Mutating a minibinder against a Cupriavidus DUF2188 protein

The starting design is an 84-residue helical minibinder with no reliably predicted position on its target, a DUF2188 domain-containing protein from Cupriavidus. All structures and outcomes here are computed, and nothing about binding has been measured.

Target: MPRKEVHIVAAGDRWAVVADGGHGRETFRTLEDAIAAGAEKARQRQVELLIHGRDGHVRQRSTFVEGSPSL

Starting design: STPFERPAQSLLDLLKKGMSSPREGERRFEEIMRATRQGDVAATKRLAREILAEARRNGFSPKQLNLLAQKLNIPILAVKFGAQ

Modelled complex:
């Protein structure tokens, strides 16, 4: 079942942006760049962005859906 | 090959438009980037909220506010993650 959430996961010394479905993921040297790319993708798909720590646990959950601005 | 995607430039452009003047936008940009470099999560979040409130007062549309919030969340998430 496609969940469509966007995930940011550690990939060695880099960070990967993974969309539901798992294909064609992009990696970035810095967490900031991965967050920027992941946030844009999550906004366009109207889903949450989940950021995983290097230990694999979700450390941050953020919404970028259209509507009221939120921090 | 013209990368316009750099988050720092996009945030600065929005601040110049959303604050009371472009110079005030530059001042706010410097403030929040400094707080982020210092790892100060509380200051970074406070500055982001102040920036959004001012941009709303200055007439940013809901779409502009959403874009500004998206850009402000990048340093917030990075500083929060780095503080763990």
């Amino acid at each position: 079942m496609p969940r469509k959430e966007v995930h940011i996961v550690a990939a060695g010394d880099r960070w990967a942006v993974v969309a539901d479905g798992g294909h064609g993921r992009e990696t970035f040297r810095t967490l900031e760049d991965a967050i920027a790319a992941g946030a844009e993708k999550a906004r366009q798909r109207q889903v949450e962005l989940l950021i995983h720590g290097r230990d694999g646990h979700v450390r941050q959950r953020s919404t970028f859906v259209e509507g009221s601005p939120s921090l | 090959s013209t990368p316009f995607e750099r988050p720092a430039q996009s945030l600065l452009d929005l601040l110049k438009k959303g604050m009371s003047s472009p110079r005030e936008g530059e001042r706010r940009f410097e403030e929040i980037m400094r707080a982020t470099r210092q790892g100060d999560v509380a200051a970074t979040k406070r500055l982001a909220r102040e920036i959004l409130a001012e941009a709303r007062r200055n007439g940013f549309s809901p779409k502009q506010l959403n874009l500004l919030a998206q850009k402000l969340n990048i340093p917030i998430l990075a500083v929060k993650f780095g503080a763990q």

Each variant is made from the best design so far, called the parent, and is compared with it. Mutations are always in the binder.

Problem. N73K replaces an asparagine in the binder's fourth helix with lysine. Without a settled pose, Asn73 has no contacts to go by. How does the variant compare?

Solution. It is superior by the score and becomes the parent. A defined pose appears, in which Lys73 hydrogen-bonds to the backbone of target Thr63 and rests against target Phe64 and Leu71. Lysine probably suits the site because its long hydrocarbon stem can lie along nonpolar side chains while its amino group reaches the backbone.

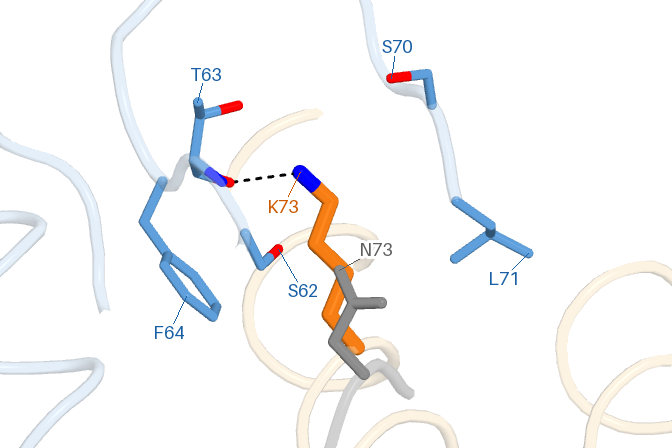
N73K, with the old side chain in gray, the new one in orange, and target Ser62, Thr63, Phe64, Ser70 and Leu71 in blue. Throughout, dashed lines are the polar contacts of just the one model drawn; a bond that most other predictions lack is treated as absent in the text.

Problem. Binder Asn66, also in the fourth helix, only grazes the target loop from Val65 to Pro69. What does N66W do?

Solution. The variant is far inferior by the score and can no longer be placed with confidence. The bulky indole may not fit beside this largely polar loop.

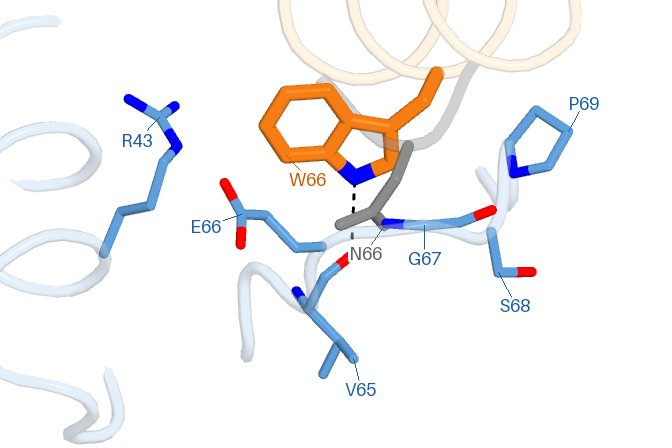
N66W beside target Arg43 and Val65 through Pro69.

Problem. K73T puts threonine in place of the lysine that contacts target Thr63, Phe64 and Leu71. What follows?

Solution. By the score it is inferior, and the pose becomes uncertain. Threonine, like the original asparagine, is probably too short to provide both the packing and the backbone hydrogen bond. Lys73 stays.

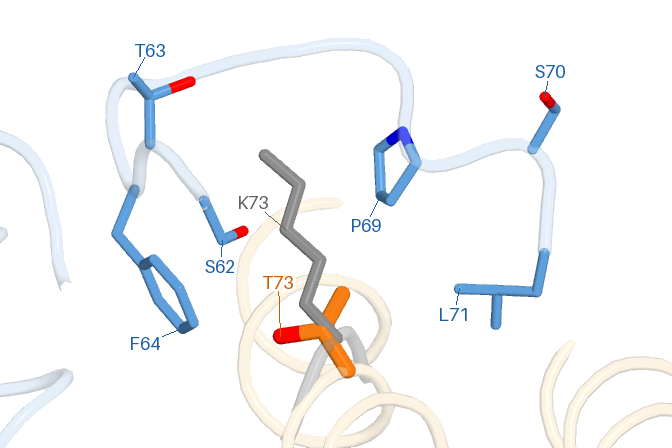
K73T with target Thr63, Phe64, Ser70 and Leu71.

Problem. Leu77, in the binder's fourth helix, lies against target Ile35, Ser62 and Phe64. How does L77N fare?

Solution. It is far inferior by the score, with no dependable pose. Asparagine is close to leucine in size, so the likely cost is chemical: a polar amide is poorly matched to a mostly hydrophobic patch.

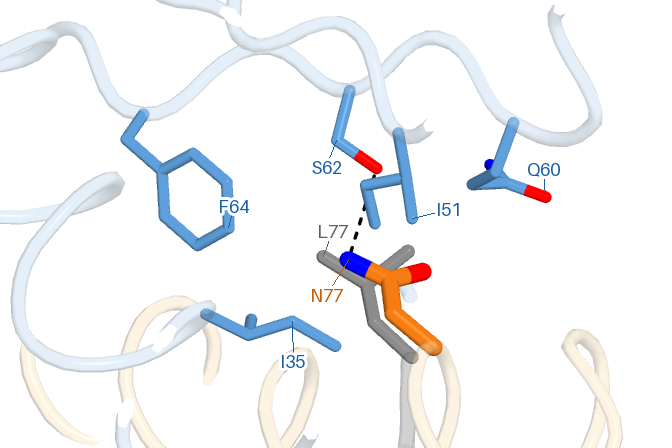
L77N among target Ile35, Ile51, Gln60, Ser62 and Phe64.

Problem. Binder Ile74 meets Ile35 and Ala36 on the target's helix. What happens when I74G removes its side chain?

Solution. The result is far inferior by the score, and the binder loses its defined placement. Glycine offers no side chain for packing and also tends to destabilize helices, and either effect could be responsible.

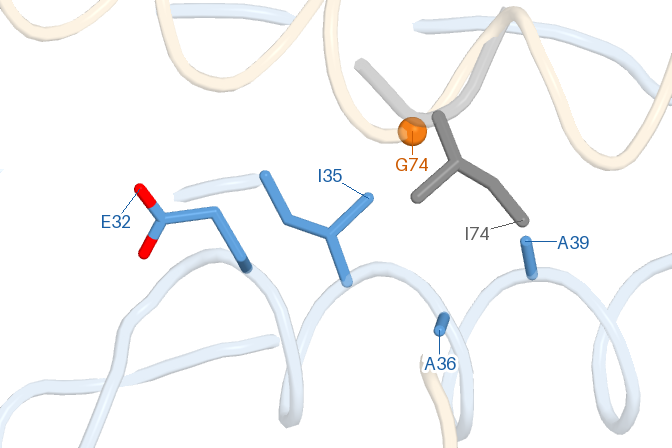
I74G facing target Glu32, Ile35, Ala36 and Ala39.

Problem. Near the end of the binder's fourth helix, Phe81 touches target Trp15, Leu31, Ile51, His52, Gly53, Arg59 and Gln60. How does F81L compare?

Solution. This variant is inferior by the score. Leu81 keeps target Leu31, Ile51, Arg59 and Gln60 but misses Trp15, His52 and Gly53, while binder Leu77 picks up target Gln60. Leucine seems hydrophobic enough to preserve a pose, but it covers less of this surface than the broad aromatic ring.

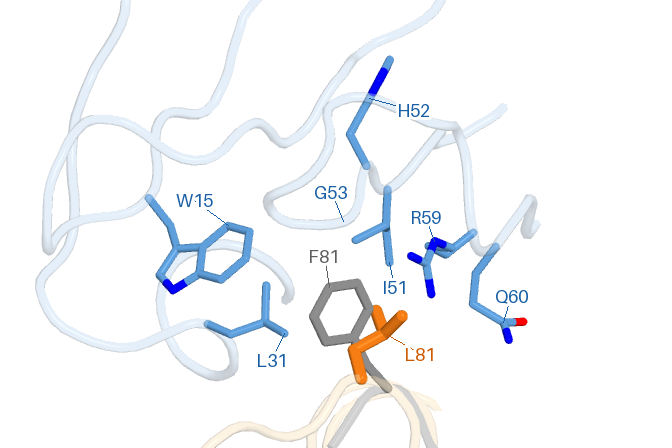
F81L with target Trp15, Leu31, Ile51, His52, Gly53, Arg59 and Gln60.

Problem. N66Y places tyrosine where binder Asn66 skims target Val65 through Pro69. What is the outcome?

Solution. It is inferior by the score, and no trustworthy pose emerges. The setback is smaller than with tryptophan, but both results suggest that large rings are poorly accommodated next to this loop.

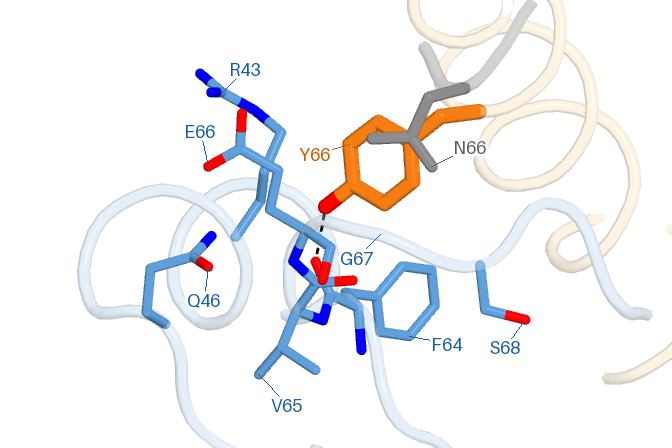
N66Y near target Arg43, Gln46 and Phe64 through Ser68.

Problem. Thr2 lies in a loop at the binder's N-terminus and makes no consistent target contact. What does T2N do?

Solution. The variant is about level with the parent by the score and is not kept. Asn2 also finds no lasting partner, although binder Pro7 now touches target Ala36. Exchanging small polar residues off the interface probably matters little.

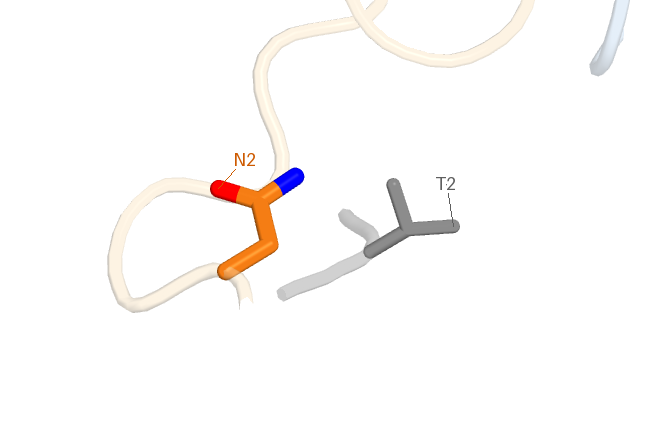
T2N, with the old binder laid onto the new pose and no target residue near enough to draw.

Problem. Leu72, in the binder's fourth helix, leans on target Leu71. How does L72W fare?

Solution. By the score it is far inferior, and the complex has no reliable arrangement. Tryptophan is hydrophobic too, so size or shape is the likelier difficulty, whether against the target or within the binder's own fold.

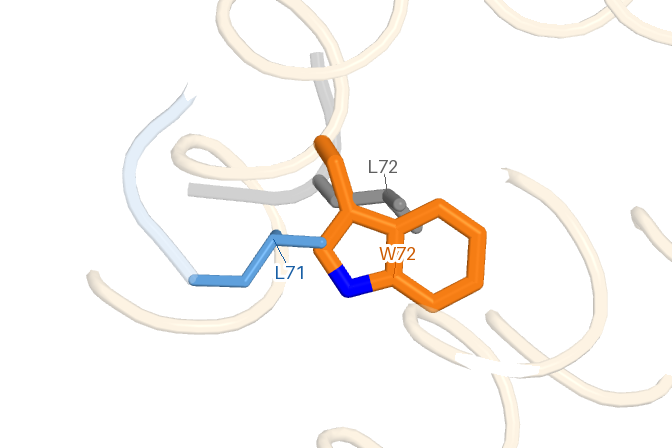
L72W beside target Leu71.

Problem. Binder Gln70 lies against target Arg43 and Phe64 and hydrogen-bonds to the latter's backbone. What comes of Q70M?

Solution. The two designs are comparable by the score, so Gln70 stays. Met70 keeps both packing partners but lacks the hydrogen bond. Either that bond adds little, or methionine's greater hydrophobicity makes up for it.

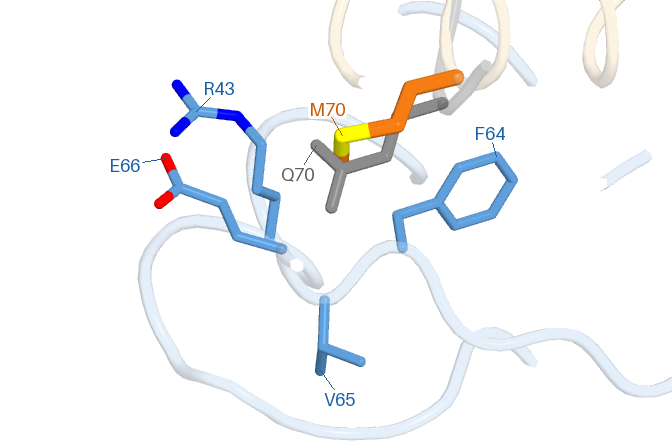
Q70M with target Arg43, Phe64, Val65 and Glu66.

Problem. Ala48, in the binder's third helix, just brushes target Leu71. How does A48V compare?

Solution. It is inferior by the score. Val48 still only brushes that leucine, but contacts shift elsewhere. Binder Pro7 gains target Ala36 and Ala37, and binder Thr36 gains target Glu32. Meanwhile binder Leu65 and Ala69 lose target Pro69, and binder Gln70 stops packing against target Phe64. The branched valine may nudge the helices so that the fourth fits the target's loop less well.

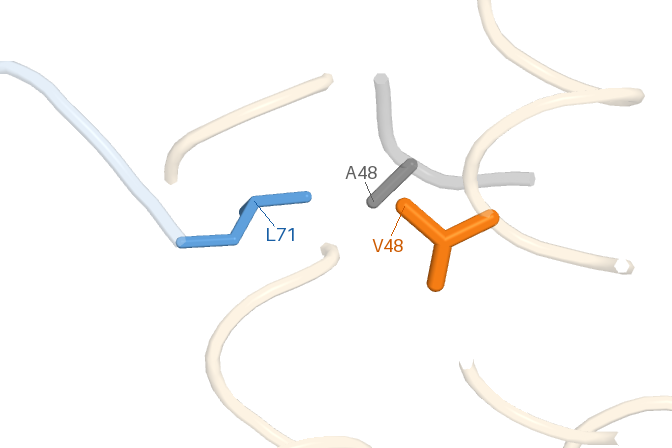
A48V near target Leu71.

Problem. A69S adds a hydroxyl to binder Ala69, which sits against target Pro69. What is the effect?

Solution. By the score little changes, and the parent is retained. Ser69 meets the same proline, suggesting that either small side chain can serve.

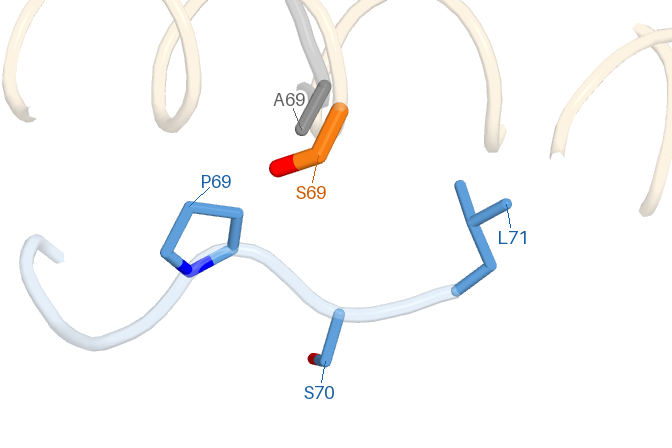
A69S with target Pro69, Ser70 and Leu71.

Problem. I74Y puts an aromatic ring where binder Ile74 contacts target Ile35 and Ala36. How does it do?

Solution. The variant is far inferior by the score and has no settled pose. Tyrosine is probably too large for the space between the binder and target helices. Together with the glycine result, this points to a side chain of intermediate size.

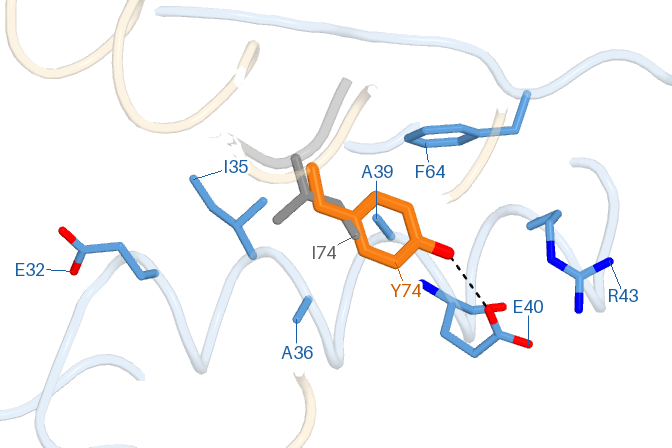
I74Y with target Ile35, Ala36, Ala39, Glu40, Arg43 and Phe64.

Problem. Pro7, in the binder's first helix, has no persistent target contact in the parent. What does P7Q do?

Solution. It is far superior by the score, making N73K+P7Q the parent. Gln7 packs against target Ala36, and binder Pro3 now meets target Phe28, Asp33 and Ala37. Some contacts are given up: binder Ile74, Ala78 and Phe81 lose target Ile35, Glu32 and Trp15, respectively. Proline lacks the backbone NH used in helical hydrogen bonds, so replacing it may let the first helix settle against the target as an additional contact surface.

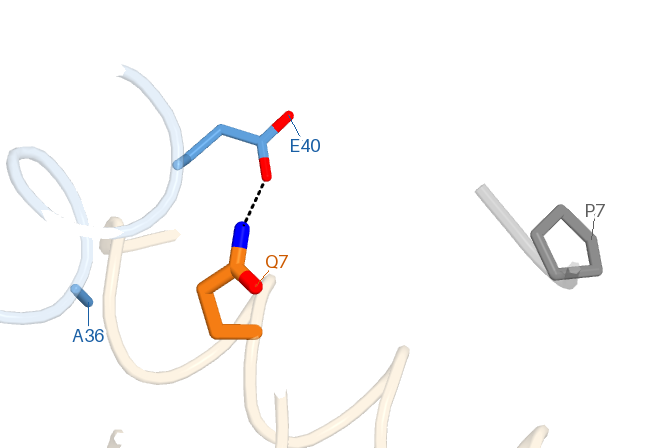
P7Q with target Ala36 and Glu40, the old binder laid onto the new pose.

Problem. In this parent, binder Ile74 rests on target Ala36 and Ala39. How does I74M compare?

Solution. By the score it is inferior. Met74 keeps only target Ala36, which binder Phe4 loses. Binder Gln7, Ala48 and Leu67 gain target Glu40, Leu71 and Arg43, respectively, apparently without making up the difference. With glycine, tyrosine and methionine all falling short, isoleucine's compact, branched shape seems to matter along with its hydrophobicity.

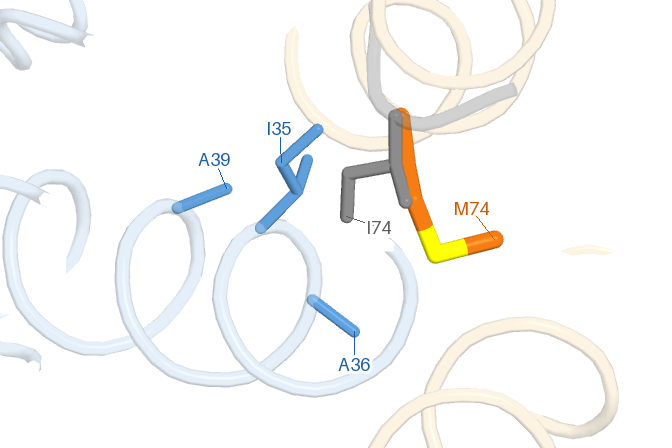
I74M facing target Ile35, Ala36 and Ala39.

Problem. Lys45, in the binder's third helix, has no regular partner on the target. What follows from K45R?

Solution. The variant roughly ties with the parent by the score and is not adopted. Arg45 likewise makes no lasting contact, though binder Ala48 now packs against target Leu71. Keeping the same charge away from the interface probably disturbs little.

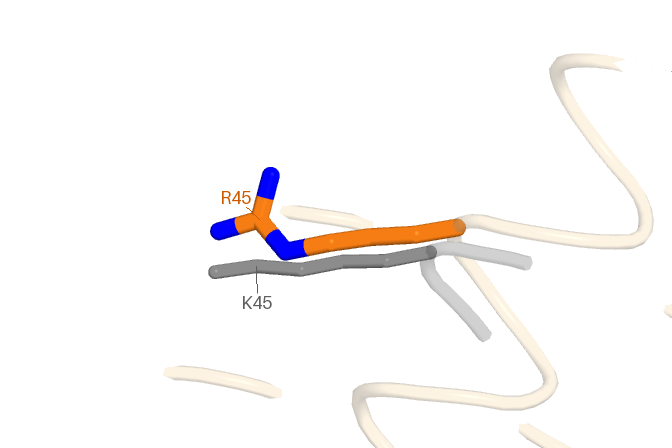
K45R, with no target residue close enough to show.

Problem. Ile76, in the binder's fourth helix, contacts target Leu71. How does I76W fare?

Solution. It is inferior by the score. Trp76 only grazes that leucine and binder Leu72 loses it, although binder Ala48 gains it and binder Ala78 regains target Glu32. The large ring probably disrupts the close fit of aliphatic side chains around the target's terminal residue.

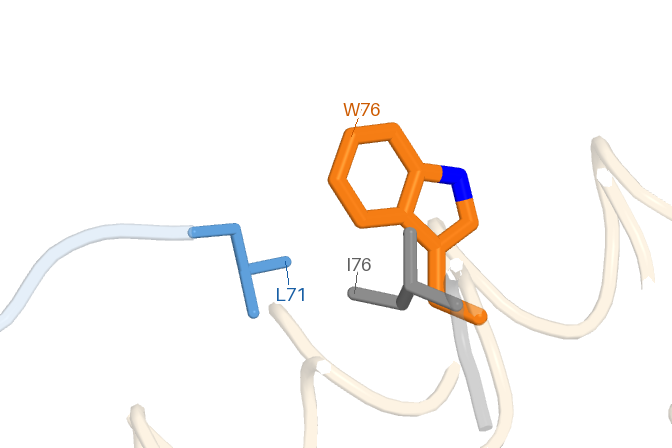
I76W beside target Leu71.

Problem. Arg56, in the binder's third helix, does not consistently touch the target. What does R56K do?

Solution. It is about equal by the score, and the parent stands. Lys56 also stays off the interface, which probably explains the tolerance. Elsewhere, binder Ala48 gains target Leu71 and binder Phe81 loses target Leu31, with no evident net effect.

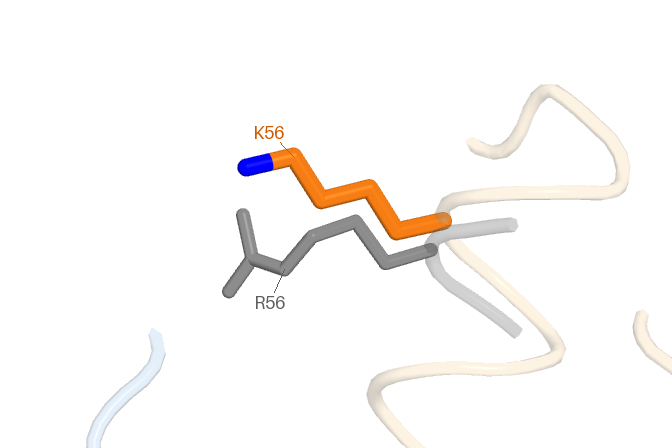
R56K, with no target residue within drawing range.

The best design overall is N73K+P7Q, which is far superior to the start by the score and has a confidently predicted interface.

Final design: STPFERQAQSLLDLLKKGMSSPREGERRFEEIMRATRQGDVAATKRLAREILAEARRNGFSPKQLNLLAQKLKIPILAVKFGAQ

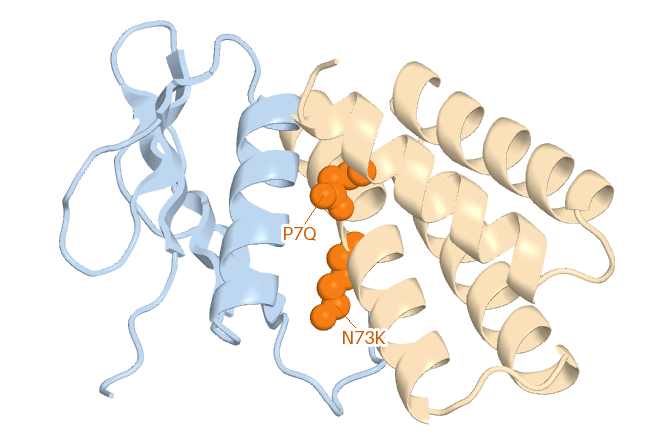
The whole final complex, with the target in pale blue, the binder in pale orange and the side chains introduced by N73K+P7Q as orange spheres.

Against this target, the predictions favor a binder whose fourth helix presents closely fitted hydrophobic side chains. Branched Ile74 sits on target Ala36 and Ala39, Leu77 meets target Ile35, Ile51 and Gln60, and aromatic Phe81 covers target Leu31, Ile51, Arg59 and Gln60. Binder Leu72 and Ile76 hold target Leu71, and a small residue at binder position 69 faces target Pro69.

Among polar residues, they favor lysine at binder position 73, where it packs against target Phe64 and Leu71 and hydrogen-bonds to the backbones of target Thr63 and Ser70. Binder position 70 accepts glutamine or methionine. In the model, binder Lys71 also forms a salt bridge with target Glu40, near the like-charged Arg43, and binder Lys80 hydrogen-bonds to target Gln60, though no variant tests either lysine. In the first helix, glutamine is favored over proline at position 7, with binder Pro3, Phe4 and Gln7 all lying against the target's helix.

The predictions argue against large aromatic rings at binder positions 66, 72, 74 and 76, short polar residues at 73 and 77, glycine or methionine at 74, leucine at 81 and valine at 48. Where the binder meets this target, they reward a matching shape and reach over added bulk.